A tryptophan on one of the target's helices is the landmark of this site, set among other aromatic side chains and loops rich in aspartate and glutamate. The target is a Barstar family protein from an unclassified Cellulosilyticum, possibly just one domain of it, and the binder is a helical miniprotein of 67 residues. All structures and binding effects here are computed, and none has been tested experimentally.

Target: MEVKLIKGAVDHSVYNQFNLYKGCDLFNHFCLGVNIEDFLATVNILWPDMIQVGEYVFLVDLFEERGEEAIKAVRKLEEQFQGNKIEVEQWVNSWSVYDYFWDVNDGEYINRDSVLYDDEHMINNFCKIIKYFWEKRAKELFLDKKIVVEWGDEIMGELGLTLVMYQKRE

Starting binder: MAEEILEKIEELMEEAAEEGLSDWKDDRYLRRARKFAERGNAEALEKVYERLLERYENKKAYREKLQ

Computed backbone of the complex, before any changes:
Amino acid sequence: MEVKLIKGAVDHSVYNQFNLYKGCDLFNHFCLGVNIEDFLATVNILWPDMIQVGEYVFLVDLFEERGEEAIKAVRKLEEQFQGNKIEVEQWVNSWSVYDYFWDVNDGEYINRDSVLYDDEHMINNFCKIIKYFWEKRAKELFLDKKIVVEWGDEIMGELGLTLVMYQKRE
Amino acid sequence: MAEEILEKIEELMEEAAEEGLSDWKDDRYLRRARKFAERGNAEALEKVYERLLERYENKKAYREKLQ
Repeated sequence: MEVKLIKGAVDHSVYNQFNLYKGCDLFNHFCLGVNIEDFLATVNILWPDMIQVGEYVFLVDLFEERGEEAIKAVRKLEEQFQGNKIEVEQWVNSWSVYDYFWDVNDGEYINRDSVLYDDEHMINNFCKIIKYFWEKRAKELFLDKKIVVEWGDEIMGELGLTLVMYQKRE
Repeated sequence: MAEEILEKIEELMEEAAEEGLSDWKDDRYLRRARKFAERGNAEALEKVYERLLERYENKKAYREKLQ
């Protein structure tokens, strides 16, 4: 009889860096600290709605135009990027990583109270997880397309480290 | 106070739209700002304003490099 540990999406060394809720284990950190609405909102980020406009694929959270207005928006972007379809997708499907985690002082609450937001290793793991889920989601939806997720600085004029999703075309 | 900051945010977004620096993604910042204004949270509104200003300055610089 063989026992085999099969790893999940996150490298377990990442969890060792967490300041777990009241010193609990990882499972209890979730059970004691996470509201159901926060969990379901996270699923929307990891497994998002996508919209197809012609051959373009956009993240719904980053593209809210519908019907004829969606077509007009795309044609305007095509004109802006001189017909470069990759750049159209990159312009729409880009979002600054730190805009997922706002540094907001809401009275006595500070949204960024974890030192891990300043940890480059932690932030890179966040990006890797987004890449994993979005590419898997896109592959399930669009078997005939090569949709990739990347991140870096200096993407489409977004501030700082930025995630981008676009379709490779060859 | 909070309403005044919200007005500054809306003016900034109008200026950015006139320069072709805005798109539908900016509505996420506006919706956020409107909620902070309803709560009277001037400090959070200042952070939205500062973030948008930084964002539009960066977008403008990016466009100039493309030209």

Every substitution is in the binder. Each round is compared with the baseline, the highest-ranking design up to that point.

## Round 1: positions 58 and 62

With proline in place of Asn58 and leucine in place of Tyr62, predicted affinity is far lower. In the baseline, Asn58 hydrogen-bonds to the backbone of the target's Gly157 and Glu158, while Tyr62 lies against its Trp91, Met156 and Gly157. The variant has no reliable modeled complex, so its contacts are unknown. Proline may distort the binder's third helix and leucine lacks a flat ring, but their effects can't be separated.

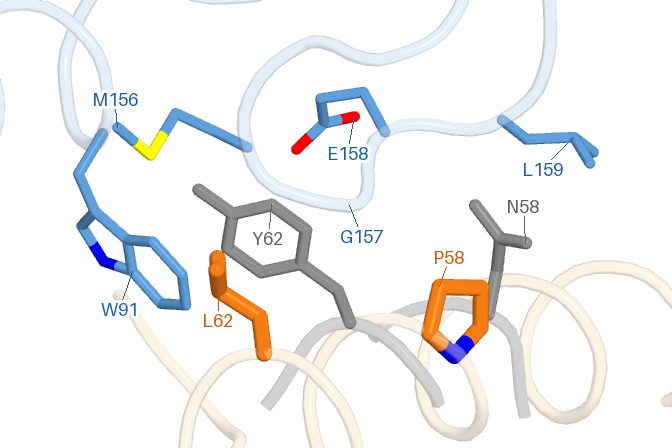
Proline in place of Asn58 and leucine in place of Tyr62 near the target's Trp91 and Met156 to Leu159, with old side chains gray, new ones orange and target residues blue. Each close-up shows one of several predicted models, with close polar atoms joined by dashes; the description keeps to bonds found in a majority of the models.

## Round 2: positions 29 and 55

Tryptophan in place of Tyr29, together with aspartate in place of Arg55, is disfavored by the calculation. The new ring still touches the target's Asp99 and Trp102, but loses tyrosine's hydrogen bond to Asp99 and its contact with Trp95. At position 55, a salt bridge to the target's Glu158 gives way to neighboring negative charges. Either change could be costly.

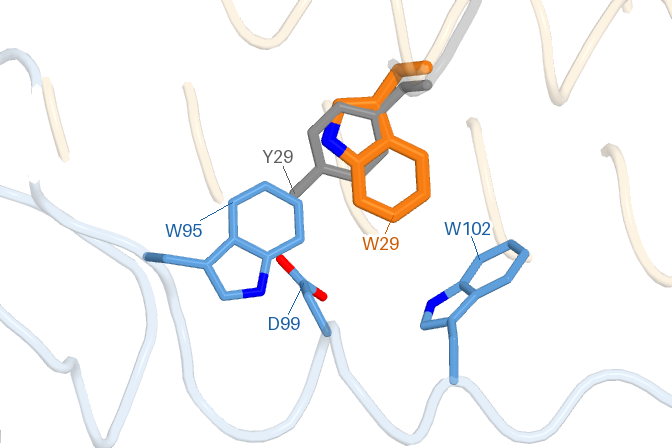
Tryptophan in place of Tyr29, with the target's Trp95, Asp99 and Trp102.

## Round 3: positions 32 and 59

Alanine in place of Arg32 and glutamate in place of Lys59 have a strongly negative predicted effect. Arg32 normally rests on the target's Trp102. Lys59 runs along the target's Trp91 and Gly157, hydrogen-bonds to the Met156 backbone and pairs with Glu158. Reversing that charge is a plausible culprit, although the variant yields no trustworthy complex to inspect.

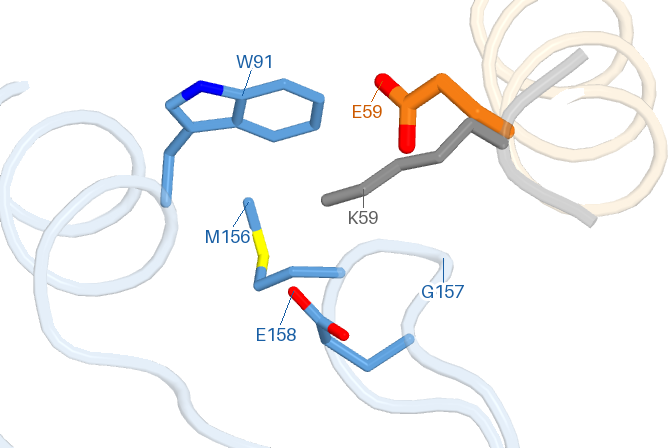
Glutamate in place of Lys59, with the target's Trp91, Met156, Gly157 and Glu158.

## Round 4: positions 51 and 54

The design with leucine in place of Arg51 and isoleucine in place of Glu54 ranks much lower. Both original residues touch the target's Leu159, so hydrophobic replacements look reasonable. However, Arg51 also lies against the target's Trp102 and forms a salt bridge with Asp99, a charge pairing leucine cannot offer. The model again fails to place the binder with confidence, leaving the cause uncertain.

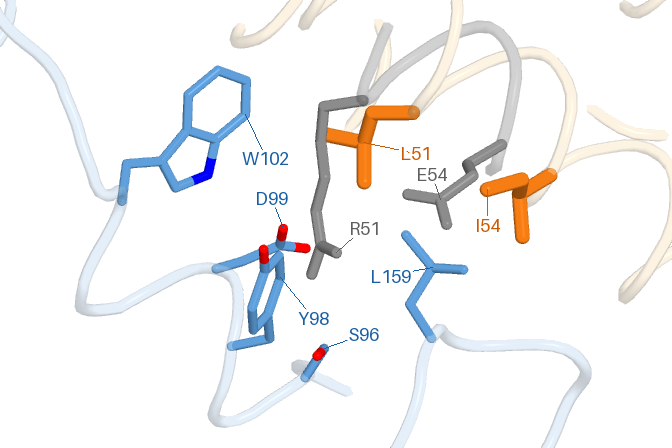
Leucine in place of Arg51 and isoleucine in place of Glu54, near the target's Asp99, Trp102 and Leu159.

## Round 5: positions 28 and 51

Predicted affinity is lower with lysine in place of Arg28 and aspartate in place of Arg51. Lysine keeps the hydrogen bond to the target's Asp61 backbone and the contact with Trp95, yet loses the salt bridges to Asp61 and Glu64. Arginine's broad guanidinium group may span those acids better. Asp51 retains only the target's Leu159. The milder drop suggests that losing Arg51 is not the whole explanation for round 4.

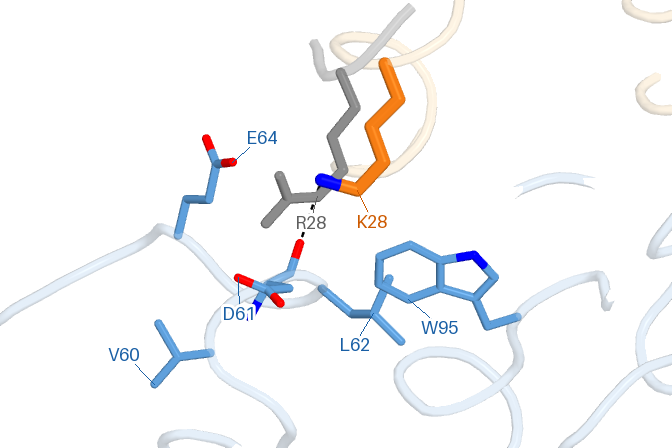
Lysine in place of Arg28, with the target's Asp61, Glu64 and Trp95.

## Round 6: positions 62 and 66

Phenylalanine in place of Tyr62 and arginine in place of Leu66 are favored by the calculation. Phe62 preserves the contacts with the target's Trp91, Met156 and Gly157, so the hydroxyl seems dispensable. Leu66 has no lasting partner, whereas arginine reaches the target's Phe81, hydrogen-bonds to Gln82 and forms a salt bridge with Glu87. That added reach is the likelier source of the gain, though neither substitution is tested alone. Both enter the baseline.

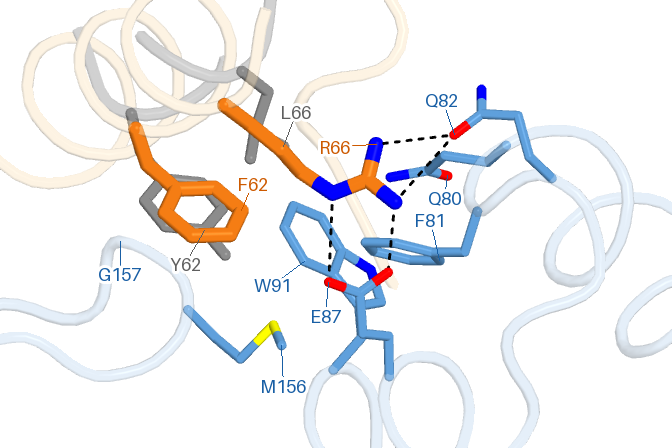
Phenylalanine in place of Tyr62 and arginine in place of Leu66, near the target's Phe81, Gln82, Glu87 and Trp91.

## Round 7: positions 39 and 55

With histidine in place of Arg39 and asparagine in place of Arg55, the design ranks far lower. His39 trades a salt bridge with the target's Asp106 for a hydrogen bond to Glu108. Asn55 only grazes the target's Gly157 to Leu159, and the binder's Lys25, Arg28 and Tyr29 also lose contacts. Since asparagine is neutral, merely avoiding repulsion at position 55 may not be enough.

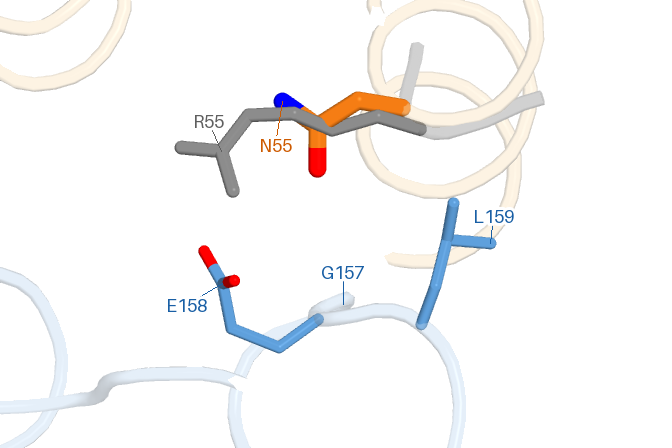
Asparagine in place of Arg55, with the target's Gly157, Glu158 and Leu159.

## Round 8: positions 31 and 59

The predicted effect of methionine in place of Arg31 and asparagine in place of Lys59 is strongly negative. Met31 gives up the salt bridge to the target's Glu64 and finds no substitute. Asn59 hardly reaches the target's Trp91, Met156 and Gly157, and has no charge for Glu158. As in round 3, lysine's length and charge both appear useful.

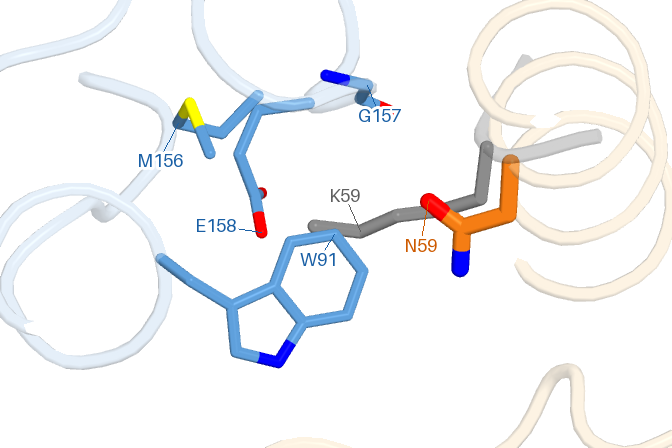
Asparagine in place of Lys59, with the target's Trp91, Met156, Gly157 and Glu158.

## Round 9: positions 36 and 54

Leucine in place of Phe36 and aspartate in place of Glu54 leave predicted affinity about the same. Phe36 covers the target's Val104 and Asp106, while leucine just brushes Val104. Asp54 still touches the target's Leu159. The ring's contacts apparently contribute little, and the baseline stays as it is.

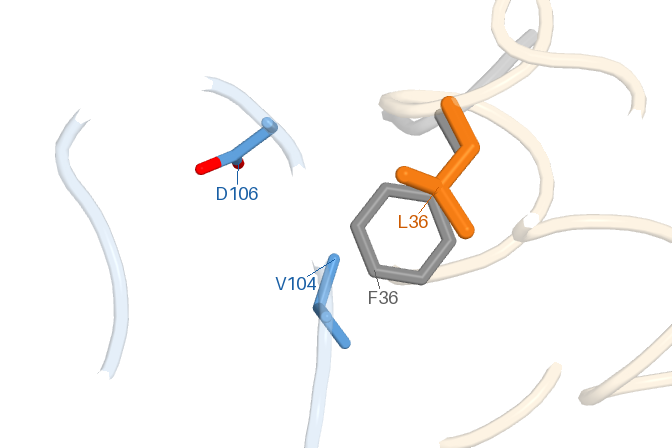
Leucine in place of Phe36, with the target's Val104 and Asp106.

## Round 10: positions 54 and 62

Aspartate in place of Glu54, now with isoleucine in place of Phe62, ranks lower. Asp54 again keeps its contact with the target's Leu159, but isoleucine loses Trp91 and scarcely meets Met156 and Gly157. Because Asp54 is tolerated in round 9, suspicion falls on position 62, where a flat ring probably fits better than a branched chain.

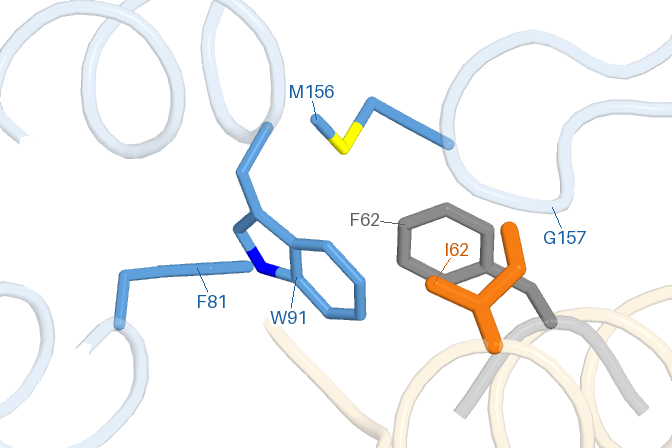
Isoleucine in place of Phe62, with the target's Phe81, Trp91, Met156 and Gly157.

## Round 11: positions 35 and 63

Predicted affinity is higher with arginine in place of Lys35 and methionine in place of Arg63. Position 35 has no persistent target contact before or after. Arg63 has none either, but methionine settles against the target's Phe81 and Trp91, a good setting for a flexible, nonpolar chain. The binder's Arg66 also gains a hydrogen bond to the Phe81 backbone, and its Gly20 backbone bonds to the target's Gln80. The contacts point to Met63 without isolating it, and both substitutions are carried forward.

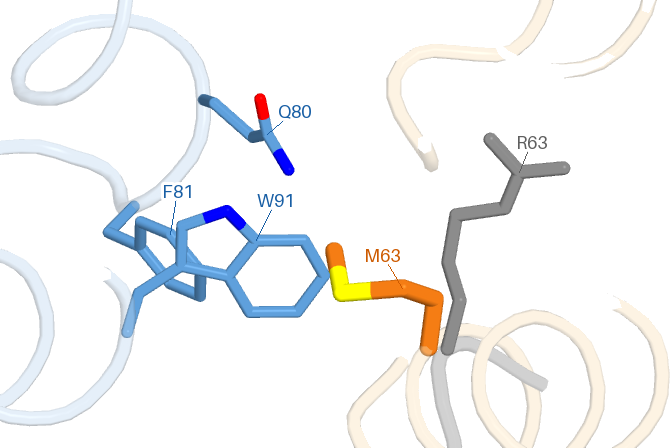
Methionine in place of Arg63, with the target's Gln80, Phe81 and Trp91.

## Round 12: positions 36 and 46

The calculation is essentially indifferent to leucine in place of Phe36 with glutamine in place of Glu46. Position 46 stays clear of the target, and Leu36 lets go of the target's Val104 and Asp106. This supports round 9 in suggesting that the ring is optional. Neither substitution is kept.

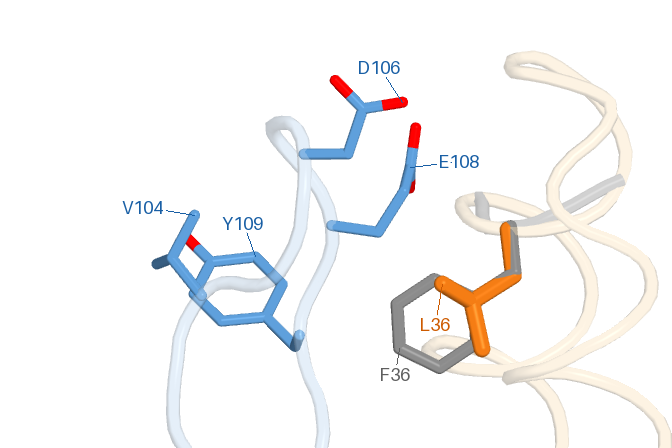
Leucine in place of Phe36, with the target's Val104, Asp106, Glu108 and Tyr109.

## Round 13: positions 28 and 58

Histidine in place of Arg28 and leucine in place of Asn58 have a negative predicted effect. His28 holds only the hydrogen bond to the target's Asp61 backbone, losing the salt bridges and the Trp95 contact. Leu58 sits against the target's Gly157 and Leu159, but its side chain cannot hydrogen-bond to that loop's backbone as asparagine does. Both losses may contribute.

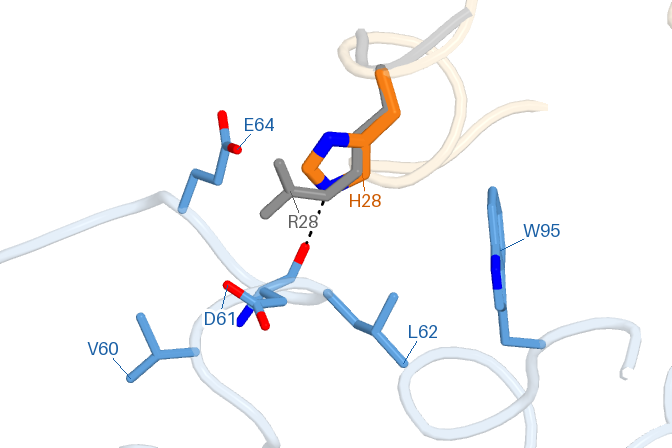
Histidine in place of Arg28, with the target's Asp61, Glu64 and Trp95.

## Round 14: positions 41 and 55

With glycine in place of Asn41 and glutamate in place of Arg55, predicted affinity is much lower. Glycine removes a hydrogen bond to the target's Asp106. Glu55 still touches the target's Leu159 but brings a negative charge up to Glu158, and the binder's Lys25 loses backbone hydrogen bonds to the target's Trp91 and Val92. Aspartate, asparagine and glutamate at position 55 all appear in lower-ranking pairs, which suggests that the arginine's salt bridge matters.

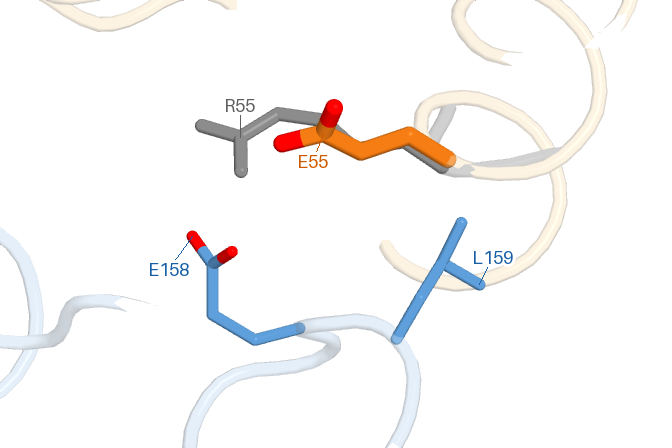
Glutamate in place of Arg55, with the target's Glu158 and Leu159.

## Round 15: positions 54 and 59

The calculation disfavors leucine in place of Glu54 combined with histidine in place of Lys59. Leu54 touches the target's Leu159, just as glutamate does. His59 maintains contact with the target's Trp91 and Gly157 but loses the Met156 hydrogen bond and the Glu158 salt bridge. The retained packing may be why the drop is smaller than in rounds 3 and 8, although the accompanying substitutions differ.

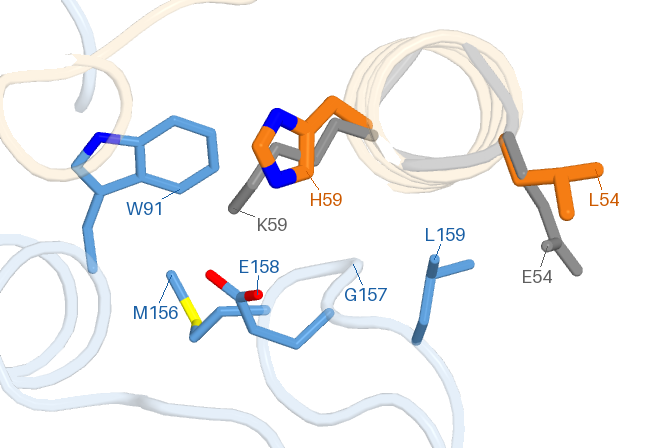
Leucine in place of Glu54 and histidine in place of Lys59, with the target's Trp91 and Met156 to Leu159.

## Round 16: positions 31 and 44

Methionine in place of Arg31 and proline in place of Ala44 rank lower together. Proline makes fuller contact with the target's Val104 than alanine does, but the salt bridge from position 31 to the target's Glu64 disappears, as in round 8. The cost could come from that loss or from proline's constraint on the helix.

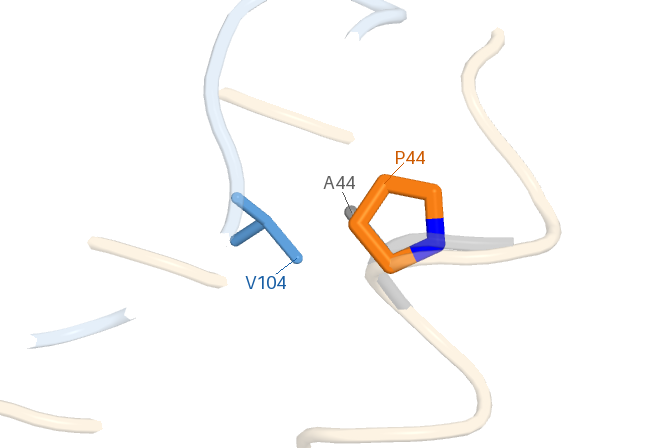
Proline in place of Ala44, with the target's Val104.

## Round 17: positions 54 and 66

The predicted effect is negative for methionine in place of Glu54 with glutamine in place of Arg66. Met54 touches the target's Leu159 and gains no new partner. Gln66 hydrogen-bonds to the target's Glu87 but loses the salt bridge and the contacts with Phe81 and Gln82. This fits the idea that arginine's reach and charge help in round 6.

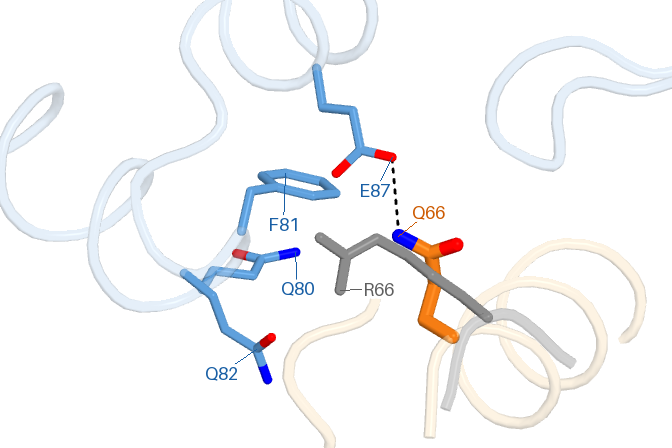
Glutamine in place of Arg66, with the target's Phe81, Gln82 and Glu87.

## The resulting design

The best design overall comes from round 11 and ranks far higher than the start, with a confidently modeled interface. It carries arginine in place of Lys35, phenylalanine in place of Tyr62, methionine in place of Arg63 and arginine in place of Leu66.

Final binder: MAEEILEKIEELMEEAAEEGLSDWKDDRYLRRARRFAERGNAEALEKVYERLLERYENKKAFMEKRQ

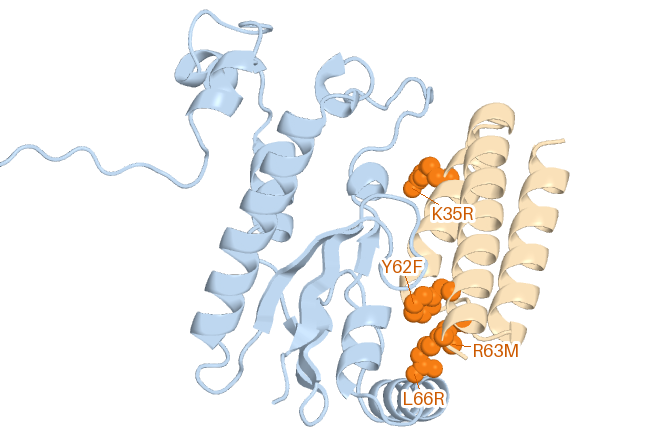
The whole final complex, with the target pale blue, the binder pale orange and the side chains that differ from the start as orange spheres.

## What this target wants

The predictions favor long, positively charged side chains facing the target's acids, though paired substitutions make each assignment an inference. That means arginine at binder positions 28 and 31 for Asp61 and Glu64, at 51 for Asp99, at 55 for Glu158 and at 66 for Glu87. Lysine suits position 59, where it both pairs with Glu158 and lies along Trp91.

Around the target's Trp91 and Phe81, the models prefer an aromatic ring at binder position 62 and methionine at 63. They also favor keeping the hydrogen-bonding side chains of the binder's Tyr29 and Asn58. Its Trp24 and Lys25 are closely engaged with the target but are never varied, so their importance is untested.

Binder position 36 tolerates leucine and position 54 tolerates aspartate, while hydrophobic residues at 54 show no evident benefit. The predictions argue against acids near the target's Glu158 or Asp99, shorter or neutral replacements for the basic residues above, and branched aliphatic chains at binder position 62. They also give no support to proline in the binder's third helix.